Engineer: The target is a bacterial thioredoxin: MAQDITDASFQAEVIESSEPVLVDFWAPWCGPCRAVSPVLEEIASEHQLRVVKVNVDENQQTAAQYGVLSLPTMILFKDGVEAAKVIGAYPKKKLVAQLALGG

The starting binder is a nanobody: QVQLQESGGGLVQAGGSLRLSCAASGSISSLIGTGWYRQAPGKQRELLASIYSDGRIDYADSVKDRFTISRDNAKNTVYLQINSLKPEDTAVYYCNSPERENPYIIAMYWGQGTQVTVSS

Folding the sequences together gives this model.
């Protein structure tokens, strides 16, 4: 189950992480966000990838900092730097490809 | 594409009231709901109230006794009635009305904001 990250914890949990972190920007009212969540859990398990969630209604500073204007938005961080970004609740194969996880 | 316009702000004395409006226009397909936010200089933008397409309403604890959110579907407008205003309510007030763009993506739309200034 993906950990909830806040404006206060984002620096420590994502930017300062020594491991890659996939950040799932979502909101409770976002149906596609709910649909993609189990797919991201599968990707996390299959690729030994940490996945965390940021609720944009409660964490607007982080959402604004990374220009999140549409949901869901998934951003992969490596060494505190944005390595890949996907906007939309796509099937697993497309998400894996666009996040460059197989490559 | 949805365009949002806030209005109804202004200068008011403490204890006064204002009614803010968030009017949506443009290519409106399906708005999920509308949230009202505010941001004072040097502070984070905070969520005050939400009204969803199914009629559900949520308020932040800080304002639940003084603010009332409502919607007029015929005008595509969401209102925020702000009563018993205090100097600490001074801020720019914004609305956000997400819209389903396609089956996979929901776009978030923000207005330009309307200034509320409460004098002592």
């Amino acid at each position: 189950m993906a950990q909830d990250i806040t404006d206060a914890s984002f620096q420590a949990e994502v930017i300062e992480s020594s491991e890659p972190v996939l950040v799932d920007f979502w909101a409770p009212w976002c149906g596609p966000c709910r649909a993609v969540s189990p797919v991201l859990e599968e990707i996390a398990s299959e690729h030994q990838l940490r996945v965390v969630k940021v609720n944009v209604d409660e964490n607007q500073q982080t959402a604004a900092q990374y220009g999140v204007l549409s949901l869901p938005t998934m951003i992969l961080f490596k060494d505190g730097v944005e390595a890949a970004k996907v906007i939309g609740a796509y099937p697993k194969k497309k998400l894996v490809a666009q996040l460059a996880l197989g490559g | 594409q949805v365009q949002l316009q806030e209005s109804g702000g202004g200068l008011v004395q403490a204890g006064g009231s204002l009614r803010l409006s968030c009017a949506a226009s443009g290519s409106i397909s399906s708005l999920i709901g509308t949230g009202w936010y505010r941001q004072a200089p040097g502070k984070q933008r905070e969520l005050l109230a939400s009204i969803y397409s199914d009629g559900r309403i949520d308020y932040a604890d800080s304002v639940k006794d003084r603010f009332t959110i409502s919607r007029d579907n015929a005008k595509n407008t969401v209102y925020l009635q702000i009563n018993s205003l205090k100097p600490e309510d001074t801020a720019v007030y914004y609305c956000n009305s997400p819209e389903r763009e396609n089956p996979y993506i929901i776009a978030m739309y923000w207005g330009q904001g309307t200034q509320v200034t409460v004098s002592s």

Where do they meet?

Analyst: The binder's Ile32 in CDR1, Tyr52 in CDR2, and Pro98, Ile106 and Met108 in CDR3 gather around target Trp29. CDR3 also forms backbone hydrogen bonds with target Leu69, Leu71 and Ala89, while the binder's framework meets target Gln60 and Gln61. Numbering is sequential along each chain, not an antibody scheme. However plausible, these structures and binding effects are computed, not measured.

Engineer: Trial 1 makes Ile32Gly, Tyr104His and Ile105Trp in the binder. The old residues touch target Trp29, Ala89 and Tyr90, and Ile87 and Gly88, respectively. What happens?

Analyst: Predicted binding is much weaker, and no reliable complex emerges. Lost packing or crowding by tryptophan could contribute, but the changes cannot be separated. The starting design remains the template, meaning the best design so far, on which each trial builds and against which it is judged.

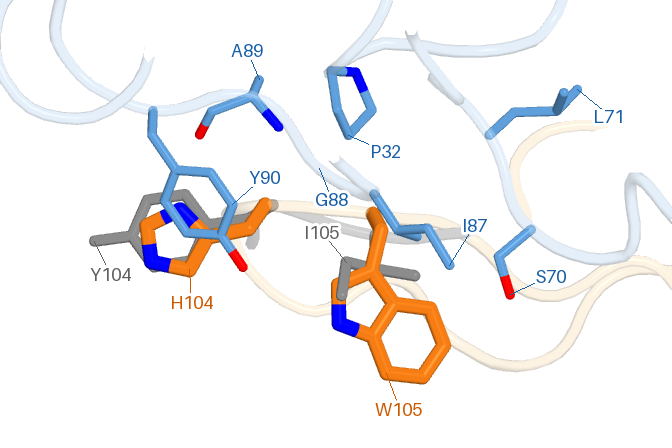
Tyr104His and Ile105Trp, with old side chains gray and new ones orange, near target Ile87, Gly88 and Tyr90 in blue. In every panel, a dashed line is a polar contact in that particular model; a bond that most other predictions lack is treated as absent in the text.

Engineer: Trial 2 is Leu31Ile, at a CDR1 position with no lasting target contact.

Analyst: It is predicted to improve binding and joins the template. The isoleucine makes no lasting contact either, but binder Arg45 gains a hydrogen bond to target Gln60. Branching closer to the backbone may subtly alter how the nanobody sits.

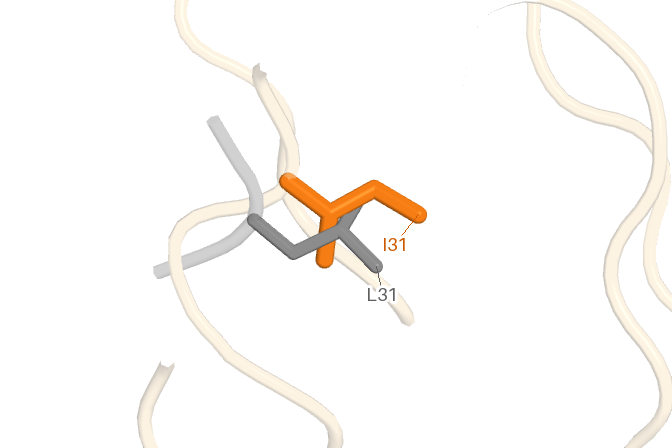
Leu31Ile, with no target residue near enough to draw.

Engineer: And Ile28Thr in trial 3? That CDR1 isoleucine also lies off the interface.

Analyst: Predicted binding is about the same, so the template keeps isoleucine. Threonine also stays clear of the target, which may be why its polarity matters little.

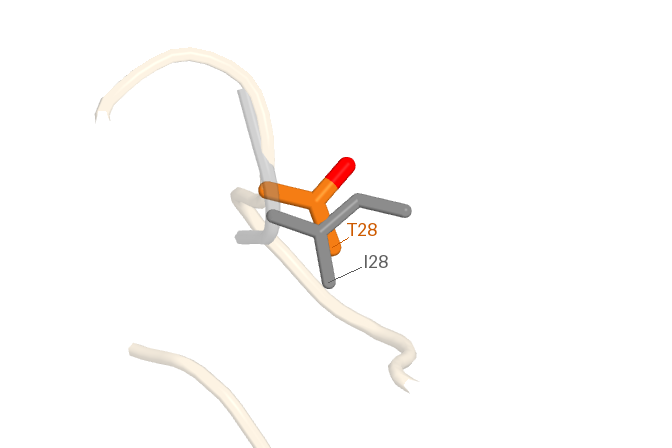
Ile28Thr, with no target residue within drawing range.

Engineer: Trial 4 combines Tyr52Leu, Pro98Val and Ile105Leu. The first two positions rest on target Trp29, the third on target Ile87 and Gly88.

Analyst: Together they are predicted to impair binding severely, leaving no dependable pose. All three replacements are hydrophobic, so greasiness alone seems insufficient without the appropriate shape.

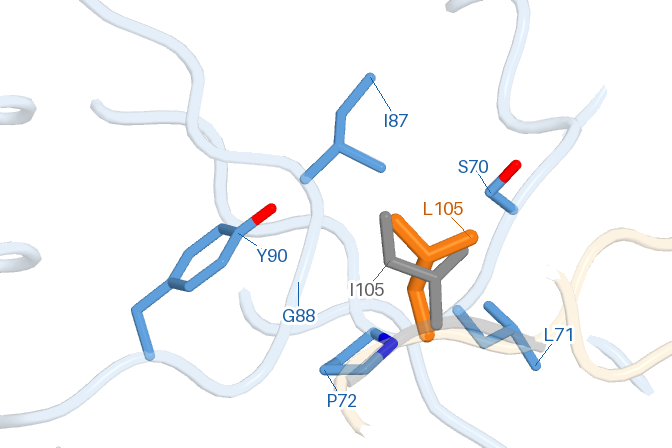
Ile105Leu near target Pro72, Ile87 and Gly88.

Engineer: What about Tyr52Glu alone in trial 5, replacing the ring against target Trp29?

Analyst: Predicted binding is far weaker. Glutamate only grazes that tryptophan, and binder Arg45 loses its bond to target Gln60, although binder Tyr104 adds packing on target Ala89. A carboxylate prefers water and probably makes a poor substitute for an aromatic face.

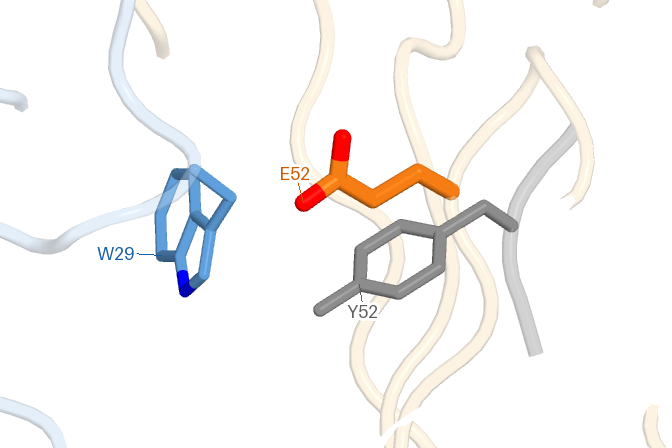
Tyr52Glu beside target Trp29.

Engineer: Trial 6 is Ile105Phe, where isoleucine lies against target Ile87 and Gly88.

Analyst: This change is predicted to diminish binding greatly. No credible complex forms, so the reason is uncertain, but a rigid ring may not fit where the compact, branched side chain does.

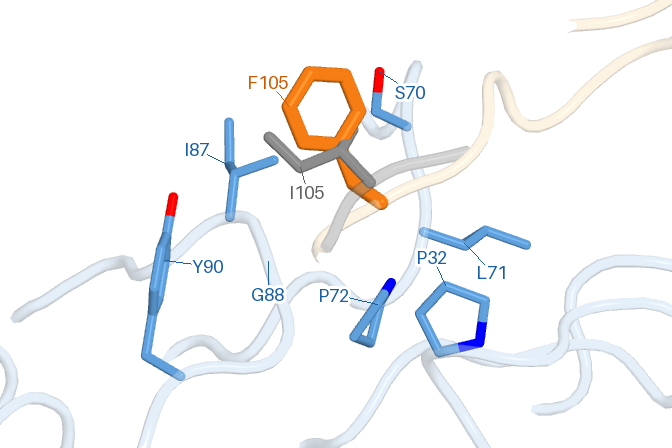
Ile105Phe near target Pro72, Ile87 and Gly88.

Engineer: Trial 7 brings Pro98Asn, Ile105Thr and Ile106Tyr. Pro98 touches target Trp29, Ile105 meets target Ile87 and Gly88, and Ile106 covers target Trp29, Cys30 and Pro32.

Analyst: Much weaker binding is predicted. Asn98 still reaches target Trp29, but Thr105 loses target Gly88 and Tyr106 loses target Cys30. Binder Glu101 gains a hydrogen bond to target Ser70, while binder Arg45 loses its bond to target Gln60. Looser CDR3 packing is a plausible cause, though no single change can be blamed.

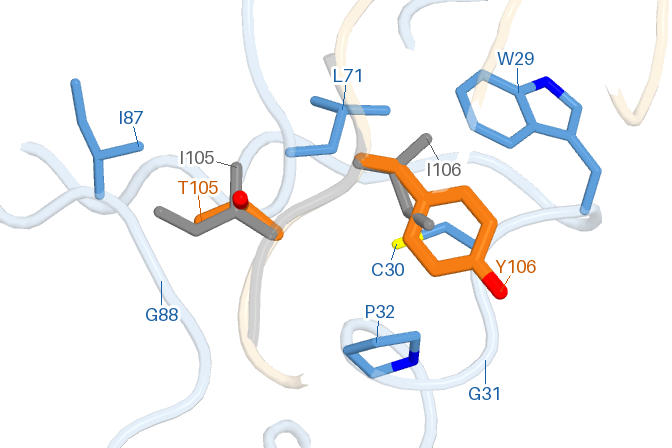
Ile106Tyr and Ile105Thr with target Trp29, Cys30, Pro32 and Ile87.

Engineer: Trial 8 tries Pro98Tyr, Tyr104Ile and Ile106Leu. Pro98 and Ile106 flank target Trp29, and Tyr104 runs along target Gly88 to Tyr90.

Analyst: The set is predicted to impair binding heavily, and its placement on the target is uncertain. Losing proline's rigidity while reshaping two other side chains might disturb the whole loop.

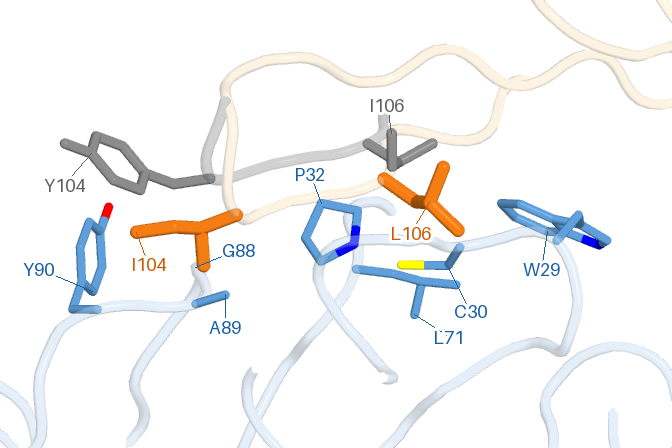
Ile106Leu and Tyr104Ile, overlaid on the template's pose, near target Trp29, Pro32 and Tyr90.

Engineer: Trial 9 is Ile106Pro. Besides covering target Trp29, Cys30 and Pro32, this isoleucine bonds through its backbone to target Leu71.

Analyst: Predicted binding is far weaker, with no trustworthy pose. Proline lacks an amide hydrogen and restricts the backbone, so it probably disrupts the pairing with the target chain.

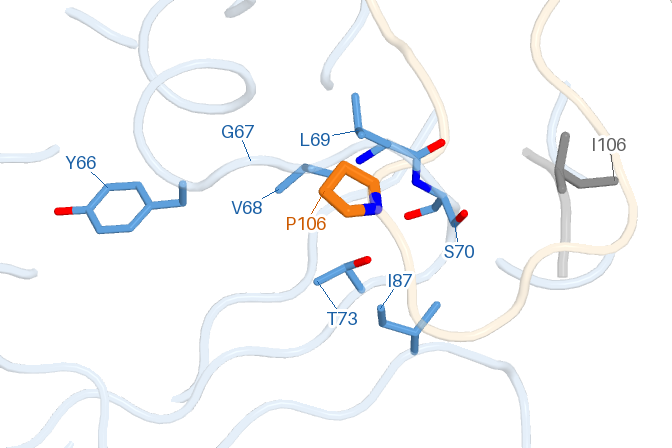
Ile106Pro, overlaid on the template's pose, with target Val68, Leu69 and Ser70.

Engineer: Trial 10 makes Glu99Ala in CDR3. The glutamate has no consistent partner on the target.

Analyst: That is predicted to boost binding greatly, and the template now carries it alongside Leu31Ile. Alanine has no consistent partner either, so contacts do not explain the gain. Removing a charge next to binder Pro98 might favor the loop's bound shape or ease electrostatic repulsion.

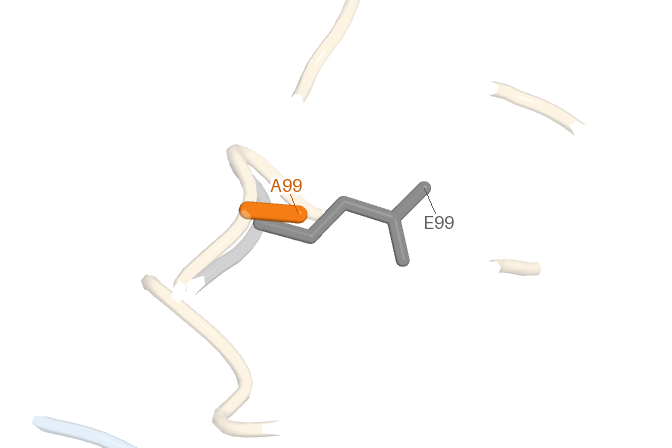
Glu99Ala, with no target residue close enough to show.

Engineer: Does Asp58Thr matter in trial 11? This CDR2 aspartate also lacks a stable contact.

Analyst: Predicted binding is essentially unchanged, and the change is not kept. Threonine finds no stable contact, and removing a negative charge apparently does not help everywhere.

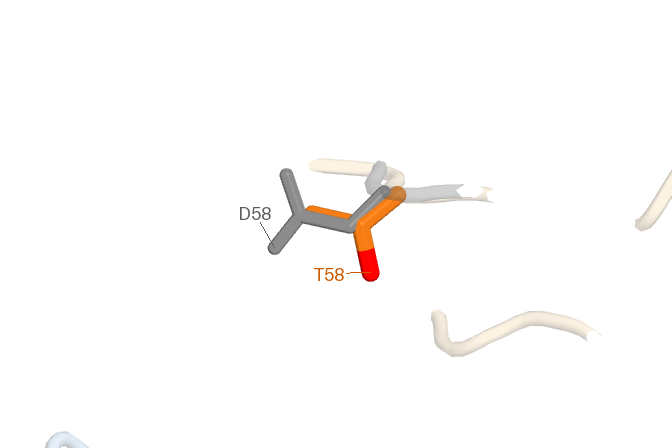
Asp58Thr, with no target residue in drawing range.

Engineer: Trial 12 combines Ile32Thr, Tyr104Gln and Met108Ile. Ile32 touches target Trp29, Tyr104 lines target Gly88 to Tyr90, and Met108 spans target Trp29 and Val68 to Leu71.

Analyst: These are predicted to diminish binding sharply. Thr32 lets go of target Trp29, Gln104 of target Gly88, and Ile108 of target Val68 and Ser70. The backbone bonds survive and binder Arg45 adds packing on target Gln60, which suggests that these cannot make up for the combined loss of side-chain contact.

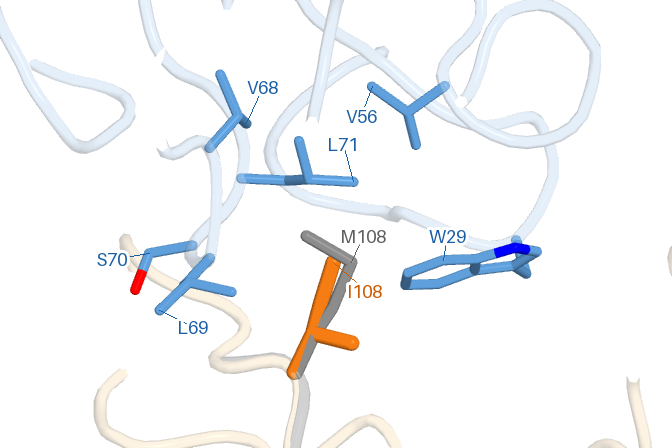
Met108Ile among target Trp29, Val68, Leu69 and Leu71.

Engineer: Trial 13 has Tyr104Thr, Ala107Val and Met108Lys. Tyr104 and Met108 start with those same contacts, and Ala107 just brushes target Leu69 and Ser70.

Analyst: Predicted binding is much weaker, and the binder finds no convincing position. Burying lysine's charge among hydrophobic residues could be costly, though the other changes may contribute.

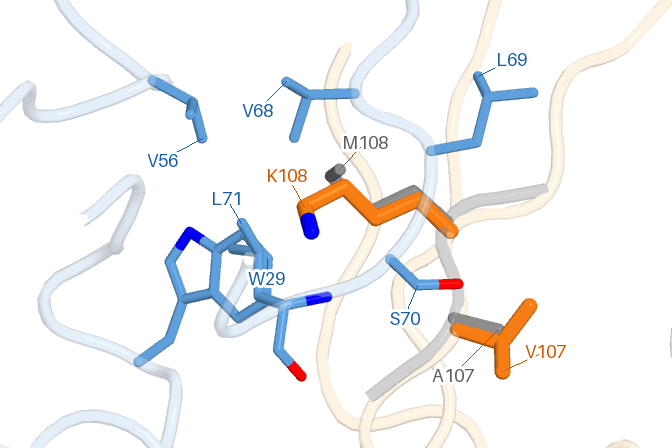
Met108Lys and Ala107Val, overlaid on the template's pose, near target Trp29, Leu69 and Ser70.

Engineer: Trial 14 makes Tyr52Phe, Asp58Thr and Glu101Ala. Of the old residues, only the tyrosine steadily touches the target, at Trp29.

Analyst: Predicted binding is stronger, and all three enter the template. Phe52 still lies against target Trp29, so the hydroxyl appears dispensable, while Thr58 and Ala101 make no lasting contact. Asp58Thr was neutral alone, which hints at the more hydrophobic ring or the removal of another CDR3 charge, but neither is isolated.

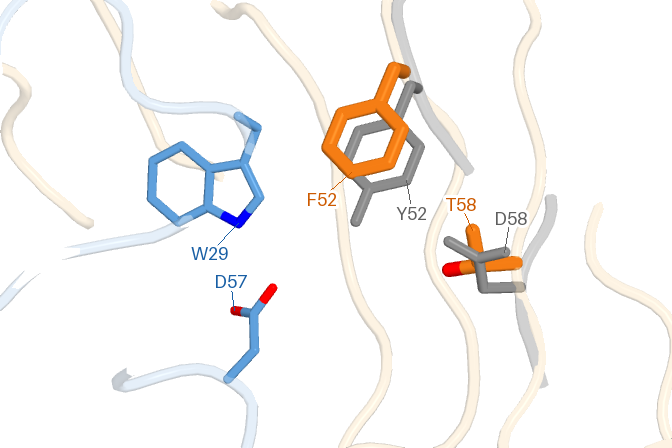
Tyr52Phe and Asp58Thr with target Trp29 and Asp57.

Engineer: Trial 15 is Met108His alone. Methionine reaches target Trp29 and the stretch from Val68 to Leu71.

Analyst: Histidine is predicted to impair binding badly. It keeps target Trp29 and Leu69, including the backbone bond, but loses target Val68, Ser70 and Leu71. A polar, rigid ring probably cannot follow this hydrophobic surface as flexible methionine does.

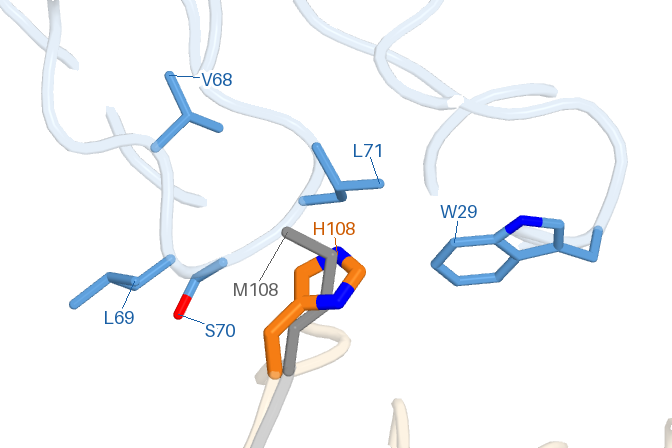
Met108His beside target Trp29 and Val68 through Leu71.

Engineer: What about Tyr104Gly in trial 16? Tyrosine lies across target Gly88, Ala89 and Tyr90, with a backbone bond to Ala89.

Analyst: Predicted binding holds roughly level, and the template retains tyrosine. Glycine gives up the packing but preserves the hydrogen bond, so this position seems to contribute mainly through its backbone. A side chain can touch the target extensively yet add little.

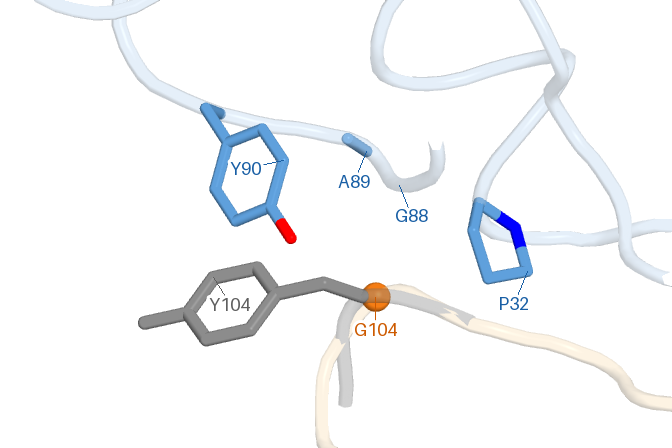
Tyr104Gly near target Gly88, Ala89 and Tyr90.

Engineer: Trial 17 is Ile106Ser, replacing the side chain over target Trp29, Cys30 and Pro32.

Analyst: Weaker binding is predicted. Serine keeps target Trp29 and the backbone bond to target Leu71, but loses Cys30 and Pro32. Binder Leu47 also leaves target Asp57, and binder Tyr104 packs less, while binder Met108 gains target Val56. A small polar group likely covers this patch poorly, though the surviving bond may explain why it costs less than proline.

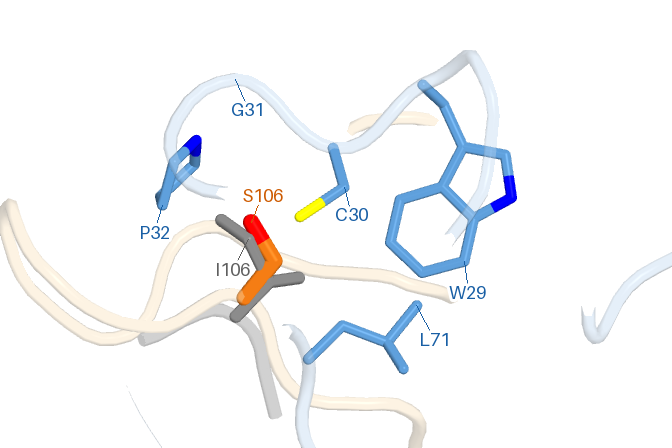
Ile106Ser with target Trp29, Cys30, Pro32 and Leu71.

Engineer: Trial 18 combines Ile32Leu, Ile106Thr and Met108Trp, all at positions touching target Trp29.

Analyst: The combination is predicted to diminish binding steeply, with no well-defined complex. Threonine may cover too little and tryptophan may demand too much room, but their effects cannot be told from leucine's.

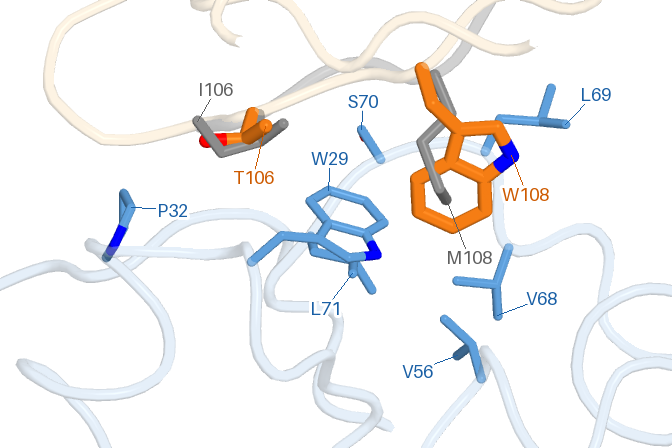
Met108Trp and Ile106Thr near target Trp29, Pro32, Val68 and Leu71.

Engineer: Trial 19 makes Phe52Val, Ala107Ile and Met108Asp. Phe52 and Met108 both lean on target Trp29, and Ala107 skims target Leu69 and Ser70.

Analyst: Predicted binding is far weaker, and no reliable arrangement appears. The set removes an aromatic ring, adds bulk between two backbone bonds and puts a charge at a hydrophobic site, any of which could hurt.

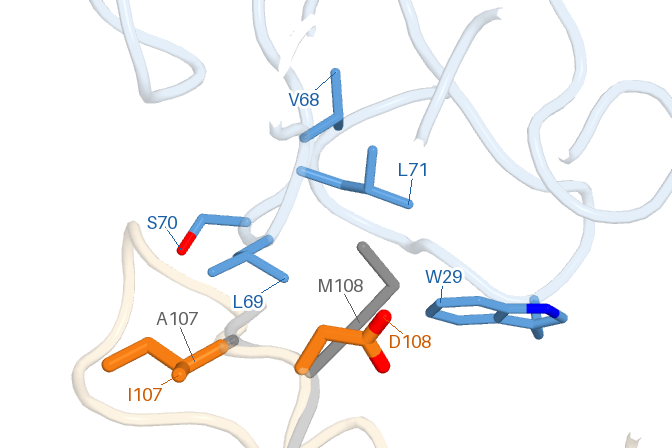
Met108Asp and Ala107Ile, overlaid on the template's pose, near target Trp29 and Val68 through Leu71.

Engineer: Which design is best overall?

Analyst: The template from trial 14, carrying Leu31Ile, Tyr52Phe, Asp58Thr, Glu99Ala and Glu101Ala. Its modelled interface is confident, and its predicted binding is much stronger than at the start.

Its sequence is: QVQLQESGGGLVQAGGSLRLSCAASGSISSIIGTGWYRQAPGKQRELLASIFSDGRITYADSVKDRFTISRDNAKNTVYLQINSLKPEDTAVYYCNSPARANPYIIAMYWGQGTQVTVSS

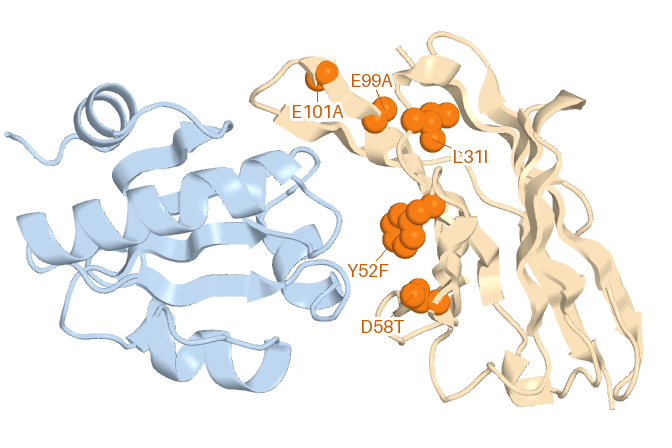
The final complex, with the target pale blue, the binder pale orange and side chains that differ from the start as orange spheres.

Engineer: What does this target want from a binder?

Analyst: The predictions favor a hydrophobic collar around target Trp29, with CDR3 paired to the target's backbone through binder positions 104, 106 and 108. In the binder, single changes support an aromatic ring at 52, compact isoleucines at 105 and 106, and flexible methionine at 108. Binder Ile32 and Pro98 complete the collar, although they are only changed in combinations, and the side chain at 104 appears optional. Framework Tyr37, Gln44, Arg45 and Leu47 add contacts with target Asp57, Gln60 and Gln61.

Away from direct contact, the predictions favor isoleucine at binder position 31 and especially alanine over glutamate at 99. They argue against a negative charge at 52, a bulky ring at 105, proline or a small polar residue at 106, and histidine, and probably charged residues, at 108.